The target is a PqqD family protein from a Gammaproteobacteria bacterium: MADYDLAMTVTRHIALSPKAICQEVHGEMVILDMESEQYFSLNEVGSKLWRLLESDSNLSLAIIGLLDQYEVEGNQLRRDVELLVAELISAGLVSESHVAN

The starting binder is an antibody Fv: VH: EVQLVESGGGLVQPGGSLRLSCATSGFNFSTYFMSWVRQAPGKGLVWIGEVDVDGDDTNYTPSLKDQFTISRDNAKNTLYLQMNSLRAEDTAVYYCTRRGARFLENYDGNKDYWGQGTLVTVSS VL: DIQMTQSPSSLSASVGDRVTITCRASQDISSYLNWYQQKPGKAPKLLIYYADKLASGVPSRFSGSGSGTDFTFTISSLQPEDIATYYCQQDYDSVYTFGQGTKLEIK

Computed backbone of the complex, before any changes:
Amino acid sequence: MADYDLAMTVTRHIALSPKAICQEVHGEMVILDMESEQYFSLNEVGSKLWRLLESDSNLSLAIIGLLDQYEVEGNQLRRDVELLVAELISAGLVSESHVAN
Amino acid sequence: EVQLVESGGGLVQPGGSLRLSCATSGFNFSTYFMSWVRQAPGKGLVWIGEVDVDGDDTNYTPSLKDQFTISRDNAKNTLYLQMNSLRAEDTAVYYCTRRGARFLENYDGNKDYWGQGTLVTVSS
Amino acid sequence: DIQMTQSPSSLSASVGDRVTITCRASQDISSYLNWYQQKPGKAPKLLIYYADKLASGVPSRFSGSGSGTDFTFTISSLQPEDIATYYCQQDYDSVYTFGQGTKLEIK
């Protein structure tokens, strides 16, 4: 059983920066921060996460959406998502907020 | 330049304790999971465990979890390994590592980094 | 935890040879399999991740393939600097495990 059990006291939201410009190239997302002029490339799984977050900023729902599409142990997927989110926050491309449940 | 520098290794008596440190620089330490791996002389690599970005969650190889504790101090950019009840089979080079994010293809954050290791010798 | 078995344990080959190393997982790990190179006296270096993705800066003569339980690492044309021990590692679950290693020597 993955450690993403729904007994949580807060809901994490990942808001995409309005200054980020996104373009798909050969099925993978390229993100340009217009303010810093830095770019990031996301592989297929990272691009899918980005699109899920564009649609709904709830991180737990995005992770569930990925688990429905990929044969992966849930803890491994959650770990990779956390690393990606931390990198995107550090680059200023997303921000995190919490909503009490 | 990313640097991981282990320290605190040395000779210790069986049953003893030792705390290893890994000083980091050249990257935003607080945004990365960190891990410890060991390698006994002439033997293969053994993953010890990892700690998440804020130190709240840890995972360990089950046979080692009662003996080892991984922690971090993000204000000091330092990873720690507390080792207890040491035995001769714990003699090894201990590496700290930073695992890269696998979703970012063109960003330095998708690279793995390893320190040069610190030797721990458990002997009478 | 997931056991990783490498074959062969050691191997000797000539410069220019194609070298193949295999790794078998004790359960299905999808494609969550990495290959590391360790030269004598040095820390390991990631070569391949997610079964077949080449890490940044790694020469194209290195490649990986496979999914599920059976994985293959290939050096297409062995070079003198490729003398090393090679390890597979699964990162499918929360406890990562390495294979026992394959020592590669030049004839």

The site spans a target helix running through Q76 to S90, where charged R79, D80, E82 and E87 mix with hydrophobic L77, L83 and L84. Nearby lie the Y39 to L42 strand, loop residue N43, helical V45 and G46, and E28 on another strand.

Binder residues are labelled heavy or light, and numbering is sequential along each chain. All structures and effects on binding are computed, not measured. Each variant is built from and compared with the reference, the best design so far. At first this is the starting Fv, which has no reliably modelled position on the target.

## Variant 1

Heavy R99Y and F103K, both in CDR-H3, are predicted to weaken binding. One trades a positive charge for an aromatic ring, and the other does the reverse. Neither design docks convincingly, so contacts cannot explain the result.

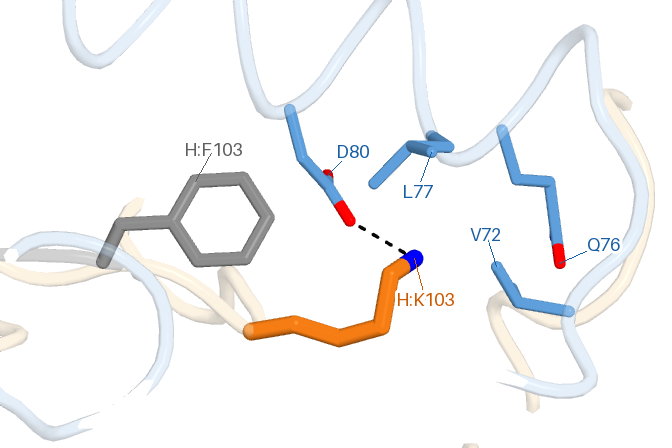
Heavy F103K near target V72, Q76, L77 and D80, with the old binder overlaid on the new pose, the old side chain gray, the new orange and target residues blue. Dashes in these pictures mark polar contacts in a single prediction; the text goes by what most predictions agree on, which may be fewer bonds.

## Variant 2

With heavy E50L in CDR-H2 and light D91N in CDR-L3, computed binding goes down. Removing these two negative charges leaves the pose uncertain and the cause unclear.

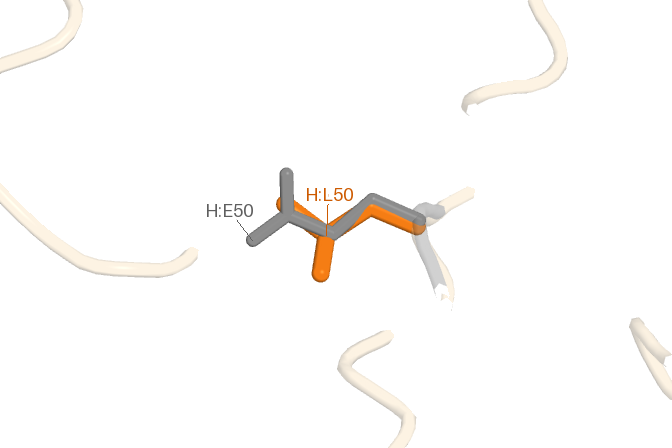
Heavy E50L, with the old binder overlaid on the new pose and no target residue near enough to draw.

## Variant 3

Heavy E50K together with light S30V in CDR-L1 is predicted to be harmful. The pair reverses a charge and adds a small hydrophobic group, but yields no dependable interface to interpret.

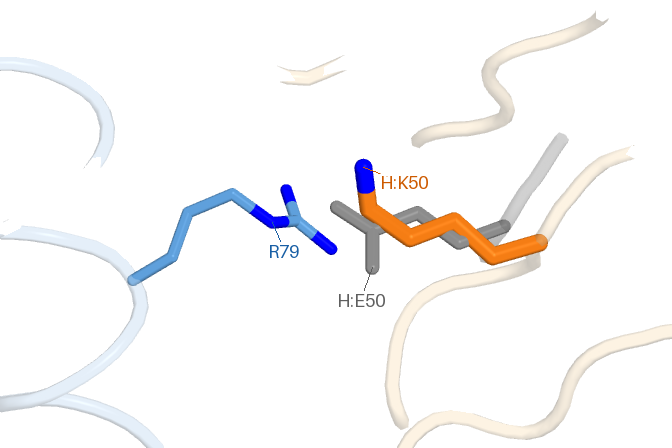
Heavy E50K beside target R79.

## Variant 4

The modelled interaction gets weaker with heavy L104M in CDR-H3 and light Y92N in CDR-L3. Methionine is more flexible than leucine, and asparagine lacks tyrosine's ring. With the pose unresolved, it is unknown which difference matters.

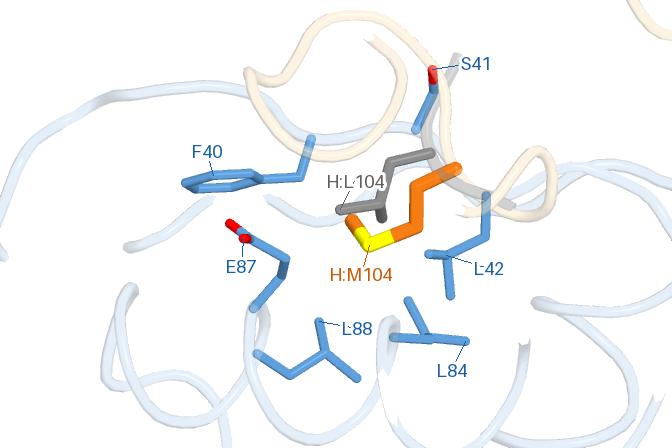
Heavy L104M among target F40, L42, L84 and E87.

## Variant 5

Combining heavy Y32L in CDR-H1 with heavy R102T and Y107N in CDR-H3 is predicted to be damaging. Two rings and a positive charge disappear, again without trustworthy contacts to explain the loss.

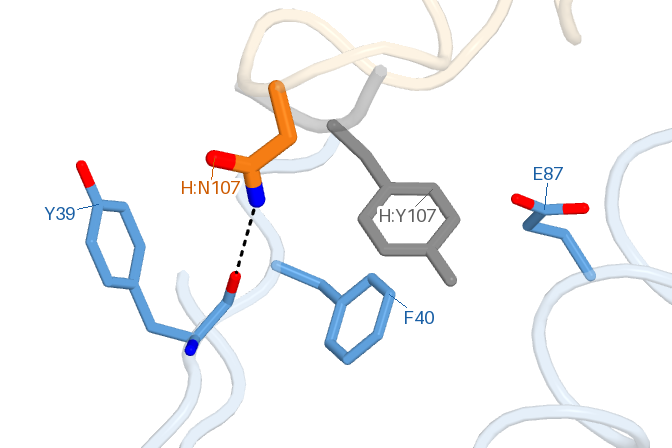
Heavy Y107N near target Y39, F40 and E87.

## Variant 6

Heavy F103Y, with light D91L and S94K in CDR-L3, lowers computed binding. Placement remains too uncertain to suggest why, and the starting Fv stays the reference.

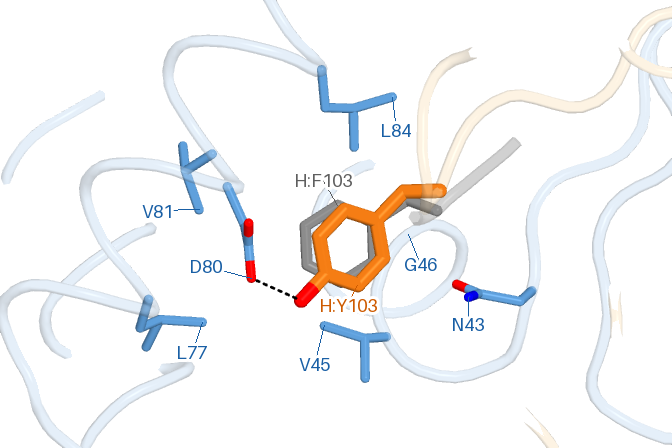
Heavy F103Y among target N43, V45, G46, L77, D80 and L84.

## Variant 7

Heavy F33W in CDR-H1 and heavy R102K are predicted to strengthen binding greatly. A well-defined pose now appears. Heavy W33 lies against target R78, R79 and L83 and hydrogen-bonds to E82, while heavy K102 forms a salt bridge with target D80.

A broad ring suits leucine and the aliphatic parts of arginines, and lysine complements aspartate. Either mutation could drive the gain, and both enter the reference.

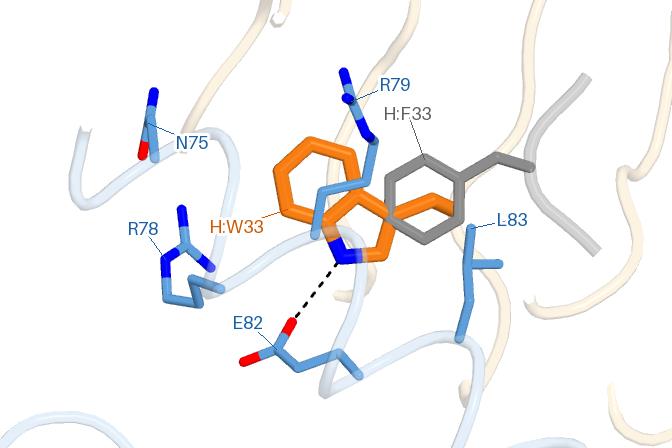
Heavy F33W beside target R78, R79, E82 and L83.

## Variant 8

Computed binding falls sharply with heavy D57E in CDR-H2 and heavy L104D. In the reference, heavy D57 forms a salt bridge with target R78, and heavy L104 nestles among target F40, L42, L84 and E87. The variant loses its defined pose. Placing aspartate among hydrophobic groups and beside a glutamate is a plausible cause, although the longer acid at heavy 57 may contribute.

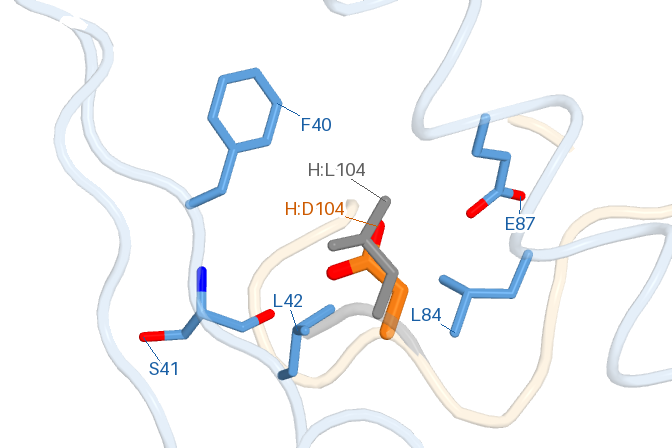
Heavy L104D among target F40, L42, L84 and E87.

## Variant 9

Heavy D52S in CDR-H2 and E105Q in CDR-H3 make the modelled interaction much stronger. Heavy E105 in the reference sits near the like-charged target E28. Glutamine removes that charge while keeping the backbone hydrogen bond to target S41 and the packing against S41 and N43.

Heavy S52 gives up a salt bridge to target R78 and makes no lasting contact. Relief of repulsion is thus the likelier explanation, though it is not isolated. Both mutations carry forward.

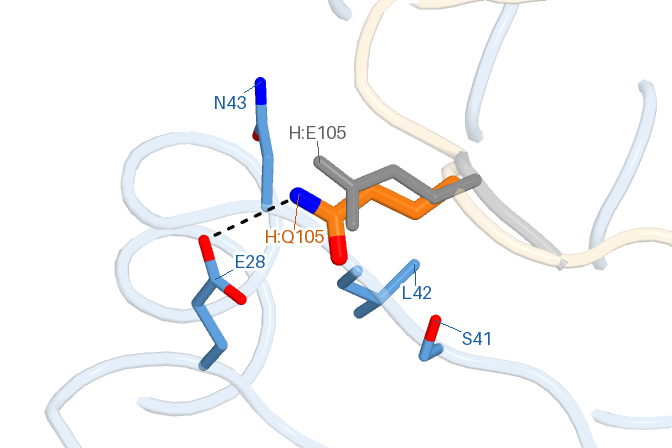
Heavy E105Q near target E28, S41, L42 and N43.

## Variant 10

Heavy Y32N plus Q105N is predicted to be very harmful. The reference rests heavy Y32 on target A86 and E87, and heavy Q105 along target S41 and N43. The variant no longer docks reliably, perhaps because the shorter side chains cannot cover these surfaces.

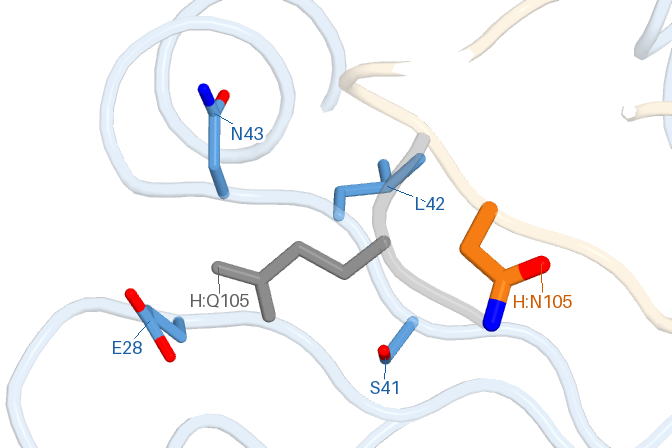
Heavy Q105N near target E28, S41, L42 and N43, with the variant overlaid on the earlier pose.

## Variant 11

Together, heavy W33H, D57N and Y107W are predicted to weaken binding severely. In the reference, heavy W33 covers part of the helix, heavy D57 only grazes target N75, and heavy Y107 leans on target F40. No dependable pose survives. A smaller, more polar ring at heavy 33 may lose packing, or a bulkier one at heavy 107 may fit poorly.

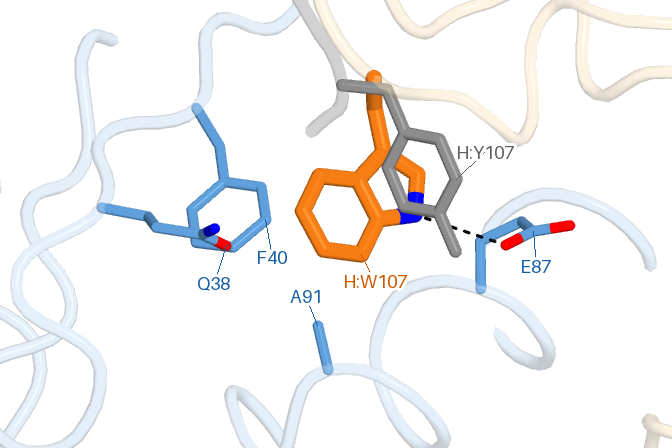
Heavy Y107W near target Q38, F40, E87 and A91.

## Variant 12

Heavy W33F, heavy R99P and light Y92N are predicted to be advantageous. The restored heavy F33 loses tryptophan's hydrogen bond but packs against target R79, E82 and L83. Heavy P99 settles on target L83, which the arginine only brushed, and may also stiffen CDR-H3.

Light N92 loses a backbone hydrogen bond to target Q76, while light Y96 gains a hydrogen bond to it and heavy F103 reaches target L77. Some contacts from heavy E50 and light D93 and S94 disappear. Better packing along the helix may outweigh these losses, and all three mutations join the reference.

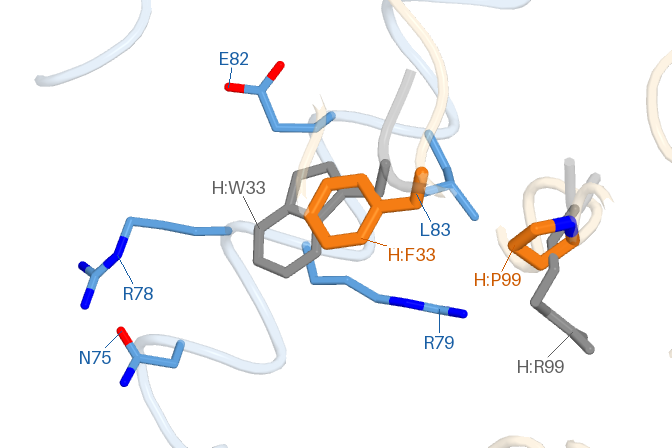
Heavy W33F and R99P with target R78, R79, E82 and L83.

## Variant 13

Computed binding goes down with heavy Q105E and light Y96P in CDR-L3. Heavy E105 keeps its backbone bond to target S41 but returns a negative charge to the vicinity of target E28, consistent with the repulsion inferred earlier. Light P96 loses tyrosine's hydrogen bonds to target Q76 and R79. Either could account for the decline.

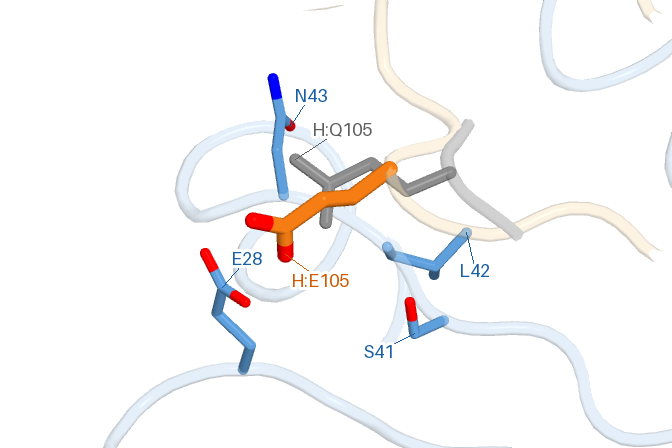
Heavy Q105E near target E28, S41, L42 and N43.

## Variant 14

With heavy Y32R and K102R, the modelled interaction gets far weaker. Heavy R32 abandons the packing on target A86 and E87 and scarcely reaches S90. Heavy R102 still pairs with target D80, but heavy R98 loses its salt bridge to target E87, and heavy P99 and A101 come away from target L83. The arginines seem to disturb the fit of the loops, so adding positive charge near an acidic helix is not automatically useful.

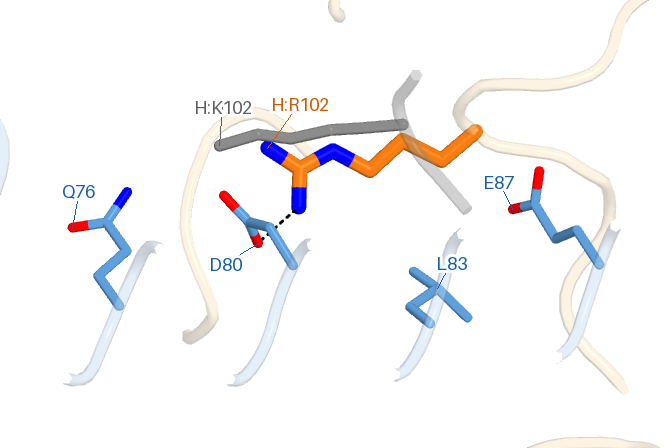
Heavy K102R near target Q76, D80, L83 and E87.

## Variant 15

Heavy F103Q, heavy Y107T and light D93N are predicted to be highly damaging. Heavy Q103 keeps the backbone hydrogen bond to target N43 but loses the ring's contacts with target L77 and D80. Heavy T107 gains a backbone bond to target Y39, and light N93 packs against target Q76. These additions apparently cannot offset a polar amide in a largely hydrophobic pocket, though the mutations are not tested separately.

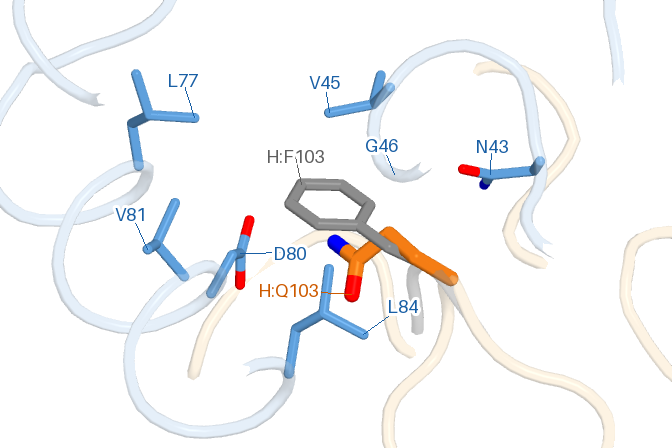
Heavy F103Q among target N43, V45, G46, L77, D80 and L84.

## Variant 16

Heavy L104F and Y107F send computed binding steeply down. Both positions previously touch only target E87. Heavy F104 now also meets target F40, L42 and A91, and heavy F107 spreads over target V30 and Y39 to S41.

Meanwhile, heavy Y32, P99 and F103 lose contact with target E87, L83 and L77, respectively. The new rings may draw the binder toward the strand at the expense of the helix, a reminder to look beyond the mutated residues.

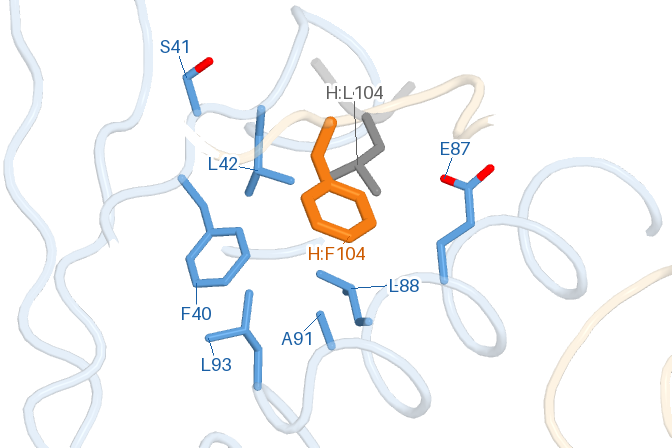
Heavy L104F among target F40, L42, E87 and A91.

## What the target wants

The best design is variant 12, predicted to bind far more strongly than the start. It carries heavy D52S, R99P, R102K and E105Q, and light Y92N: VH: EVQLVESGGGLVQPGGSLRLSCATSGFNFSTYFMSWVRQAPGKGLVWIGEVSVDGDDTNYTPSLKDQFTISRDNAKNTLYLQMNSLRAEDTAVYYCTRPGAKFLQNYDGNKDYWGQGTLVTVSS VL: DIQMTQSPSSLSASVGDRVTITCRASQDISSYLNWYQQKPGKAPKLLIYYADKLASGVPSRFSGSGSGTDFTFTISSLQPEDIATYYCQQDNDSVYTFGQGTKLEIK

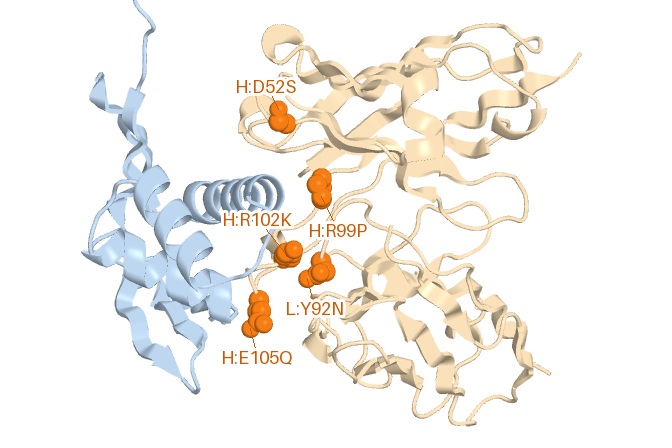
The final complex, with the target pale blue, the binder pale orange and side chains that differ from the start as orange spheres.

The predictions favor a CDR-H3 that bridges helix and strand. On the helix, this means phenylalanine at heavy 103 between target V45, L77 and L84, compact heavy P99 and A101 on target L83, lysine at heavy 102 facing target D80, and heavy R98 paired with target E87. At the strand, they favor neutral glutamine at heavy 105, its backbone bonded to target S41, with leucine retained at heavy 104.

Around this core, aromatic heavy Y32 and F33 cover the helix, heavy E50 pairs with target R79, and light Y96 hydrogen-bonds to target Q76 and R79.

Because the mutations come in groups, preferences at single positions remain inferences. The predictions argue against acids at heavy 104 or 105, polar replacements for heavy F103, losing the rings at heavy 32 or light 96, and extra strand contacts that loosen the fit on the helix.